The target is a tetratricopeptide repeat family protein from Synechococcus: MGKGQLTKAIGVGMGLVILSACRSSHLEADSCLADVEANALDRALQRCNRVVKAHPQDPRPRNDRFLLHTLLQNKQAACQDIAQAAALLQASGAKSHNDLRAEILVRADSCR

The starting binder is a nanobody: EVQLVESGGGLVQAGGSLRLSCVASGISSRLIAYAWYRQPPGNERDWVATIFLGSPSYADSVKGRFTVSRDNAKNTLYLQMNSLEPEDTATYYCWDFGYMIWGQGTLVTVSS

Folding the sequences together gives this model.
């Protein structure tokens, strides 16, 4: 009954499924405003917090969270998000999406 | 630059109707989060209605009488005002949550 080393062949007989170590959530970077209800902005903000955490180098969820913060009358938090979104655009060297770039820059200017 | 221009104000008899327009122009014209406010003579600016992603909400004093809507093809926000009362007399402003800007206002006068 020597199970010591043979239980190693079962691997994690400790009840772990190797697949459980993979991706818990596939929040898309543009999903902050999906299915948002106007009377549930706090829930929308909590969802967008998770999207930002999942995509820390993408300016889009921070640009969306800016809008949620302005709806919640949290100007300081909104302006922190848009400043970071602008910084991410600059770091990427992005020639991408002129409309997104223009929106972020005008929003950042509104915070000065 | 983003600009908001309101129109449609005027003199109307109690019980009448008016439709206000707010035209958004500039480099960003997404009509995602907008509000109507009003400022009665000699008073503070009061919230009237918000529309966020097509989902409207209203101040209790205007529920059932006012309807906010948008036309993205025309970059225009509307406020349909029915069953107007003298207490609705005010300068009406639109507000863009995305850029934190006001329009110039349009005066509505409701005579008894």
């Amino acid at each position: 009954m020597g199970k010591g080393q043979l239980t190693k062949a079962i691997g994690v007989g400790m009840g772990l499924v190797i697949l459980s170590a993979c991706r818990s959530s596939h929040l898309e970077a543009d999903s902050c405003l999906a299915d948002v209800e106007a009377n549930a902005l706090d829930r929308a903000l909590q969802r967008c917090n998770r999207v930002v955490k999942a995509h820390p180098q993408d300016p889009r969820p921070r640009n969306d969270r800016f809008l949620l913060h302005t709806l919640l009358q949290n100007k300081q938090a909104a302006c922190q998000d848009i400043a970071q979104a602008a910084a991410l655009l600059q770091a990427s060297g992005a020639k991408s999406h002129n409309d997104l770039r223009a929106e972020i820059l005008v929003r950042a200017d509104s915070c000065r | 630059e983003v600009q908001l221009v309101e129109s449609g104000g005027g003199l109307v008899q109690a019980g009448g109707s008016l439709r206000l327009s707010c035209v958004a122009s500039g480099i960003s014209s997404r009509l995602i989060a907008y509000a109507w406010y009003r400022q009665p003579p000699g008073n503070e600016r009061d919230w009237v209605a918000t529309i966020f992603l097509g989902s409207p909400s209203y101040a209790d004093s205007v529920k059932g009488r006012f309807t906010v809507s948008r036309d993205n093809a025309k970059n225009t926000l509307y406020l349909q005002m029915n069953s107007l009362e003298p207490e609705d007399t005010a300068t009406y402003y639109c507000w863009d949550f995305g850029y934190m800007i006001w329009g110039q206002g349009t005066l509505v006068t409701v005579s008894s």

The site is largely helical. It includes a mostly nonpolar patch around the target's Phe66, Leu67, Thr70 and Leu71, a stretch where Val106 lies between the oppositely charged Glu103 and Arg107, and a loop bearing Val36 and Glu37. The nanobody meets it with all three binding loops, CDR1, CDR2 and CDR3. Residues are numbered sequentially along each chain, not by an antibody scheme, and every replacement is in the binder. All structures and outcomes here come from computer prediction, with nothing measured in a laboratory.

## Step 1: Y99G

Tyr99 in CDR3 rests against the target's Glu103, Val106 and Arg107. What does Y99G do?

Result: The variant scores far below the starting design, which remains the running best. It cannot be placed reliably on the target. Glycine removes the ring and makes the loop more flexible, and either effect could explain the loss.

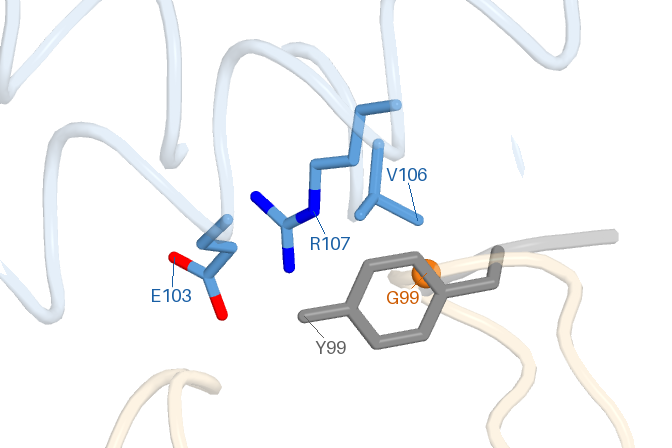
Y99G beside the target's Glu103, Val106 and Arg107, with the old side chain in gray, the new residue in orange and target residues in blue. Dashes in these pictures mark polar contacts in a single prediction; the text counts only contacts that most of the models share.

## Step 2: A33F

Ala33 in CDR1 touches the target's Leu67 and Leu71. How does A33F fare beside these leucines?

Result: Predicted binding is much weaker, and Ala33 stays. No dependable model of the complex emerges. Phenylalanine suits leucine chemically, so the likely problem is a lack of room for the ring.

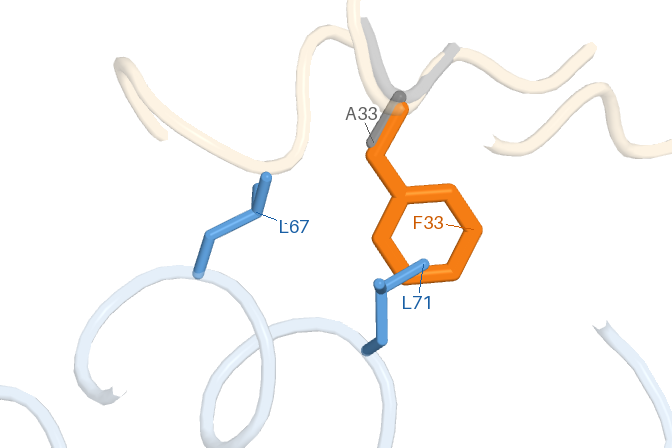
A33F laid onto the earlier design's pose, with the target's Leu67 and Leu71.

## Step 3: F97Y and Y99R

Phe97 in CDR3 lies against the target's Leu71 and forms a backbone hydrogen bond to Thr70. Tyr99 covers the target's Glu103, Val106 and Arg107. What follows from F97Y with Y99R?

Result: The predicted effect is strongly negative, and the pair is dropped. The binder's position becomes uncertain. Step 1 makes the loss of Tyr99 the main suspect, though this step cannot separate the replacements.

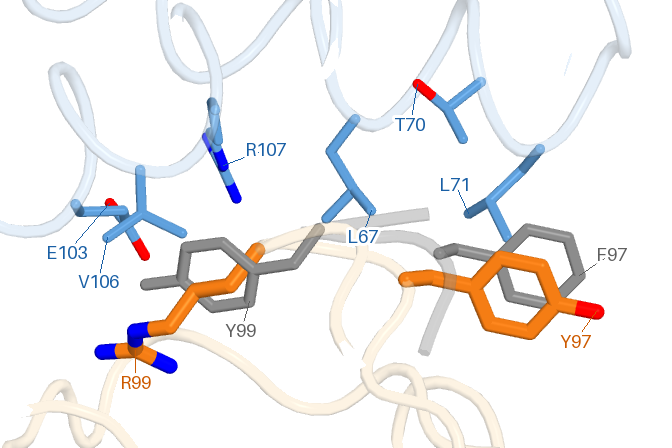
F97Y and Y99R with the target's Leu67, Thr70, Leu71, Glu103, Val106 and Arg107.

## Step 4: F97N

F97N puts a small amide in place of the ring that meets the target's Leu71. How does it compare?

Result: It scores below the running best and is not kept. Asn97 retains the backbone bond to the target's Thr70, adds a side-chain hydrogen bond to it and still touches Leu71. The binder's Tyr99 gains hydrogen bonds to the target's Glu103 and Ser110, while Ala33 loses contact with Leu71. The extra bonds apparently do not repay the thinner nonpolar cover.

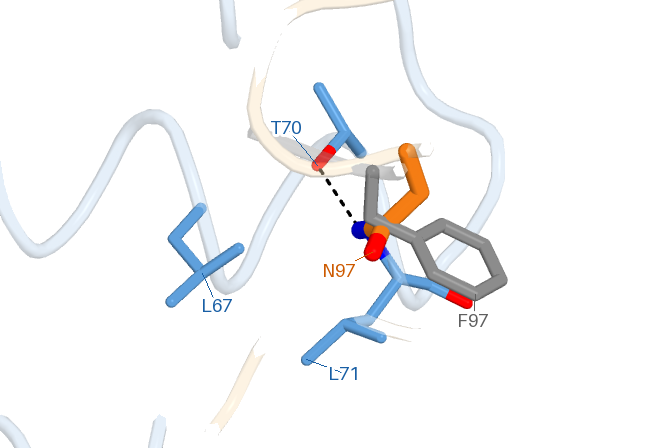
F97N with the target's Leu67, Thr70 and Leu71.

## Step 5: R30D and F97Y

Arg30 in CDR1 only grazes the target's Glu103, while Phe97 meets Thr70 and Leu71. What happens with R30D and F97Y together?

Result: The variant is expected to be a stronger binder and becomes the running best, carrying both replacements forward. Asp30 has no lasting contact with the target. Tyr97 keeps the backbone bond and now packs against the target's Thr70 as well as Leu71. That broader contact is a plausible source of the gain, although neither replacement is tested alone.

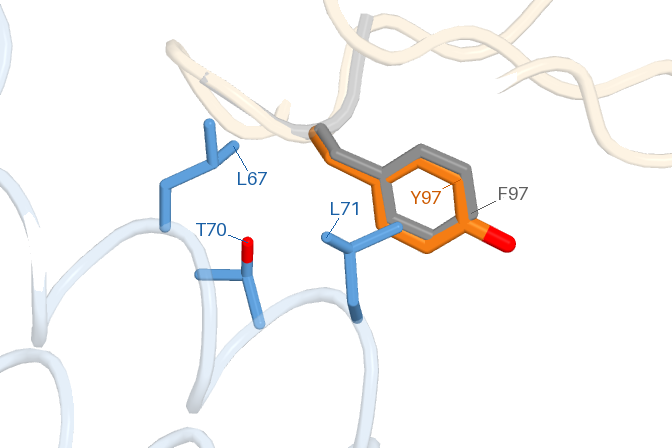
F97Y with the target's Leu67, Thr70 and Leu71.

## Step 6: I27L and G98Y

Ile27 in CDR1 touches the target's Ala102 and Val106. Gly98 in CDR3 forms a backbone hydrogen bond to the target's Arg107. What is the effect of I27L with G98Y?

Result: Predicted binding is stronger, and both replacements join the running best. Tyr98 keeps the backbone bond, lies against the target's Leu67, Glu103 and Arg107, and hydrogen-bonds to Glu103. The binder's Tyr99 gains a backbone bond to the target's Ser110. Leu27 reaches only Ala102, and the binder's Ala33 slips from Leu67 and Leu71. The new ring probably helps by filling space that glycine leaves open, but the credit belongs to the pair.

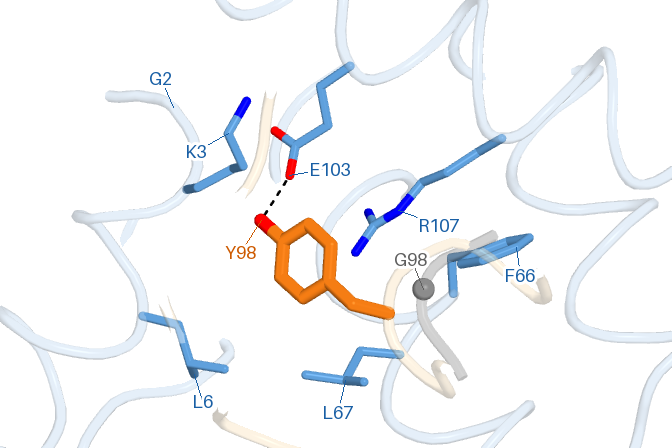
G98Y with target residues including Phe66, Leu67, Glu103 and Arg107.

## Step 7: L27D and Y98D

Leu27 touches the target's Ala102, and Tyr98 spans Leu67, Glu103 and Arg107. How do the aspartates of L27D and Y98D compare?

Result: The pair is expected to reduce affinity sharply and is discarded. Asp27 makes no stable contact. Asp98 keeps the backbone bond and forms a salt bridge with the target's Arg107, but loses the ring's packing and its bond to Glu103. A charge pair seems a poor substitute for the surface lost at both positions.

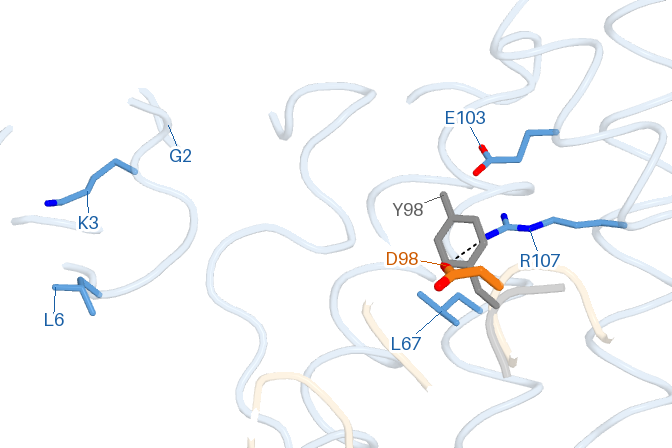
Y98D with target residues including Leu67, Glu103 and Arg107.

## Step 8: L53V

Leu53 in CDR2 leans on the target loop at Val36 and Glu37. What does L53V, one carbon smaller, do?

Result: It scores far below the running best, so leucine stays. Val53 no longer holds contact with the target. Both side chains are nonpolar, which suggests that this position needs leucine's reach.

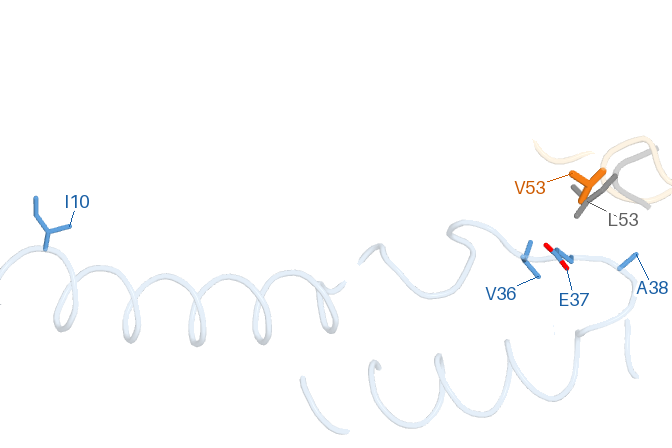
L53V with the target's Ile10, Val36, Glu37 and Ala38.

## Step 9: A33L and Y99F

The binder's Ala33 now only brushes the target's Leu67 and Leu71. Tyr99 lies on the target's Glu103, Val106 and Arg107, with a backbone bond to Ser110. What comes of A33L with Y99F?

Result: The variant is expected to be a much weaker binder, and neither replacement is kept. Its placement is unreliable. Crowding at binder position 33 would fit step 2, but the missing hydroxyl at 99 may also matter.

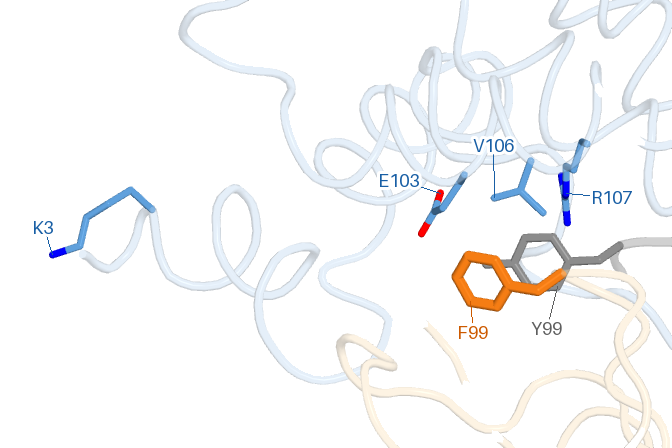
Y99F with the target's Lys3, Glu103, Val106 and Arg107.

## Step 10: S28T and Y98E

Ser28 in CDR1 has no regular partner on the target, whereas Tyr98 contacts Leu67, Glu103 and Arg107. How do S28T and Y98E fare?

Result: The predicted effect is large and negative, leaving the running best unchanged. Thr28 also stays off the target. Glu98 touches the target's Leu67 and has both the backbone bond and a salt bridge to Arg107, but brings its negative charge close to Glu103. That repulsion and the missing ring probably outweigh the bridge, though Thr28 may contribute.

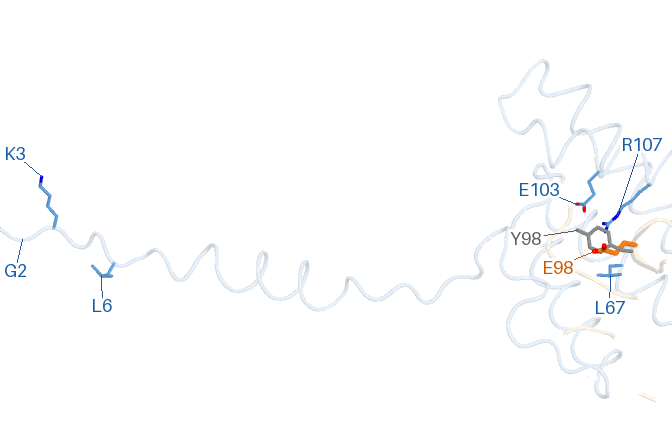
Y98E with target residues including Leu67, Glu103 and Arg107.

## Step 11: S28P and Y97L

Ser28 makes no lasting target contact, while Tyr97 packs against the target's Thr70 and Leu71 and bonds to Thr70 through the backbone. What do S28P and Y97L do?

Result: Predicted binding is far weaker, and both are set aside. No trustworthy arrangement of the complex is found. Proline may distort CDR1, or leucine may cover the helix less well than a ring, and the two explanations cannot be told apart.

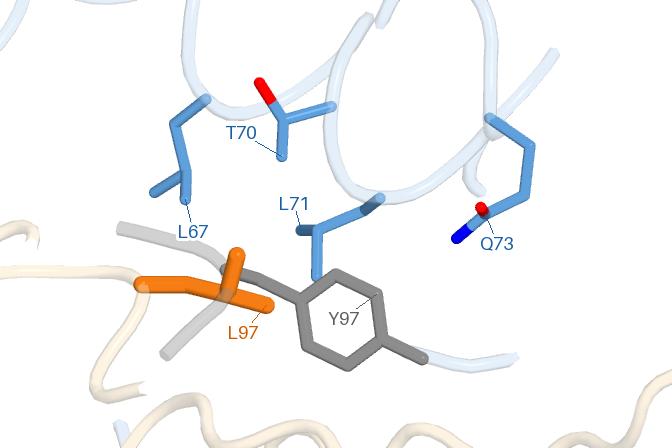
Y97L with the target's Leu67, Thr70, Leu71 and Gln73.

## Step 12: Y98R and Y99W

Tyr98 and Tyr99 share the target's Glu103 and Arg107, with the first also reaching Leu67 and the second Val106 and Ser110. What happens with Y98R and Y99W?

Result: The variant scores far below the running best, so both tyrosines remain. Arg98 forms a salt bridge with the target's Glu103 and keeps the backbone bond to Arg107, while Trp99 lies on Ala102 and Glu103. The whole binder shifts: its Tyr97 trades the backbone bond to the target's Thr70 for one to Arg107, and its Leu27 leaves Ala102. The new side chains seem not to fit the earlier arrangement.

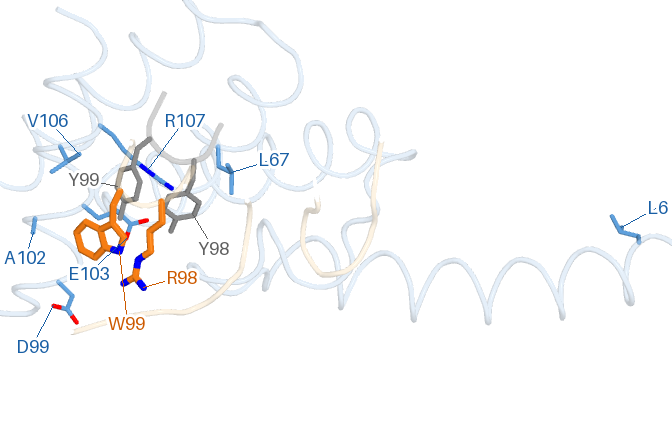
Y98R and Y99W with target residues including Leu67, Ala102, Glu103, Val106 and Arg107.

## Step 13: M100F

Met100 in CDR3 sits among the target's Phe66, Thr70, Lys75 and Ser110. How does this spot respond to M100F?

Result: The replacement is expected to reduce affinity greatly, and methionine stays. The variant has no well-defined position on the target. A flexible methionine can probably bend into a space that a rigid, wider ring cannot enter.

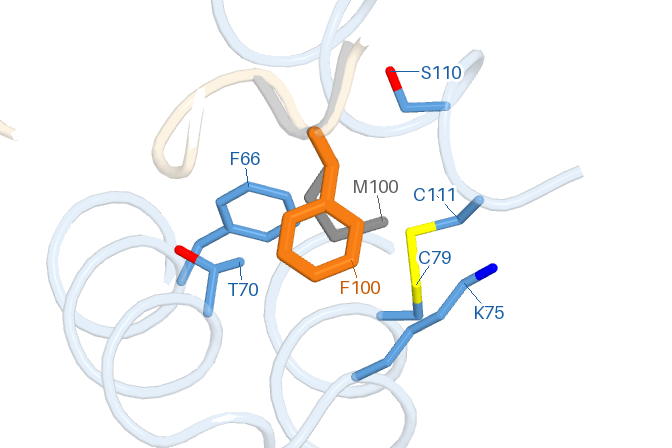
M100F laid onto the earlier design's pose, with target residues including Phe66, Thr70, Lys75 and Ser110.

## Step 14: S28G and D30T

Neither Ser28 nor Asp30 in CDR1 holds a contact with the target. What is the effect of S28G with D30T?

Result: The pair scores below the running best and is dropped. Neither new residue engages the target, so contacts do not explain the decline. A change in the loop's shape or flexibility is one possibility.

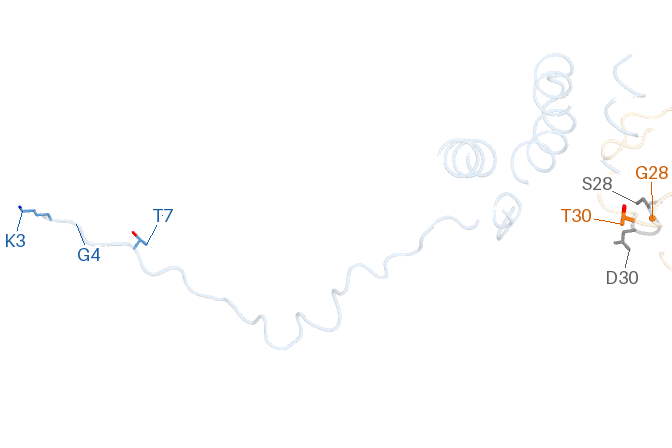
S28G and D30T with the target's Lys3, Gly4 and Thr7.

## Step 15: D30R

Asp30 has no stable partner on the target. What does D30R, a return to the starting residue, do?

Result: It is expected to enhance affinity and enters the running best. Arg30 now forms salt bridges with the target's Asp64 and Glu103, although it also comes near the positive Arg107. The binder's Leu31 settles against the target's Leu33 and Leu67, while Tyr97 loses its backbone bond to Thr70. A long, positive side chain appears to suit this acidic pair. Arginine makes little contact in the starting design, so its role probably depends on the intervening replacements. This also points to F97Y as the helpful part of step 5.

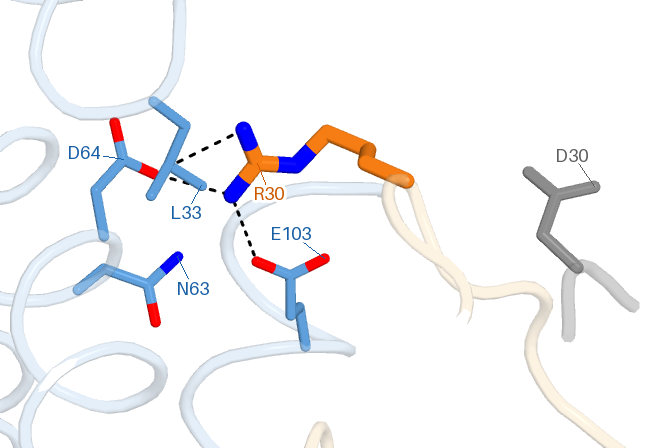
D30R, with the old binder laid onto the new pose, beside the target's Leu33, Asn63, Asp64 and Glu103.

## Step 16: L31G

Leu31 in CDR1 packs against the target's Leu33 and Leu67. What follows from L31G?

Result: Predicted binding is much weaker, and Leu31 is retained. Gly31 has no lasting target contact, and the neighbouring Arg30 loses its salt bridges to the target's Asp64 and Glu103. Leucine probably both covers nonpolar surface and holds the loop where arginine can reach its partners.

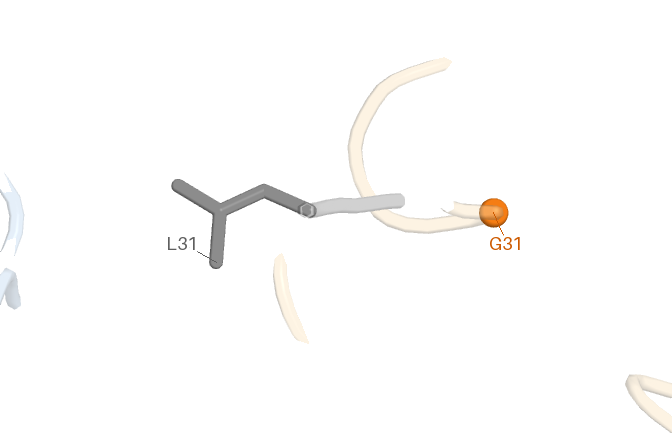
L31G, with the old binder laid onto the new pose and no target residue near enough to be drawn.

## What the target favors

The best design overall is the one from step 15: EVQLVESGGGLVQAGGSLRLSCVASGLSSRLIAYAWYRQPPGNERDWVATIFLGSPSYADSVKGRFTVSRDNAKNTLYLQMNSLEPEDTATYYCWDYYYMIWGQGTLVTVSS

It differs from the start by I27L, F97Y and G98Y. It scores far above the starting design, and its interface is predicted with confidence.

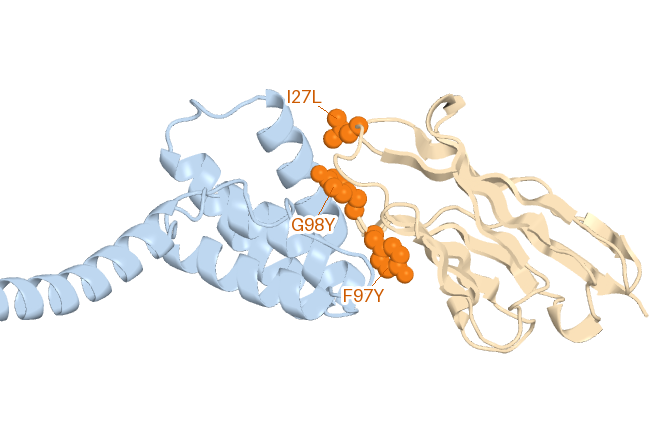
The whole final complex, with the target in pale blue, the binder in pale orange and the side chains that differ from the start as orange spheres.

The predictions favor a CDR3 with three tyrosines followed by a flexible methionine. Tyr97 covers the target's Thr70 and Leu71, Tyr98 spans Leu67, Glu103 and Arg107, Tyr99 lies across Glu103, Val106 and Arg107, and Met100 fits beside Phe66 and Lys75. In CDR1 they favor a nonpolar residue at 27 near the target's Ala102 and Val106, arginine at 30 facing Asp64 and Glu103, and leucine at 31 against Leu33 and Leu67. In CDR2, Phe52, which is never varied, contacts the target's Val36, Ala38, Leu41 and Leu71, while position 53 appears to need leucine's length.

The predictions argue against bulk at binder position 33, a rigid ring at 100, and smaller side chains at 31, 53, 97 or 99. Every variant with a charged residue at 98 scores poorly despite forming a salt bridge, though each also carries a second replacement. In these models, close packing carries the interface, and added hydrogen bonds or salt bridges do not make up for losing it.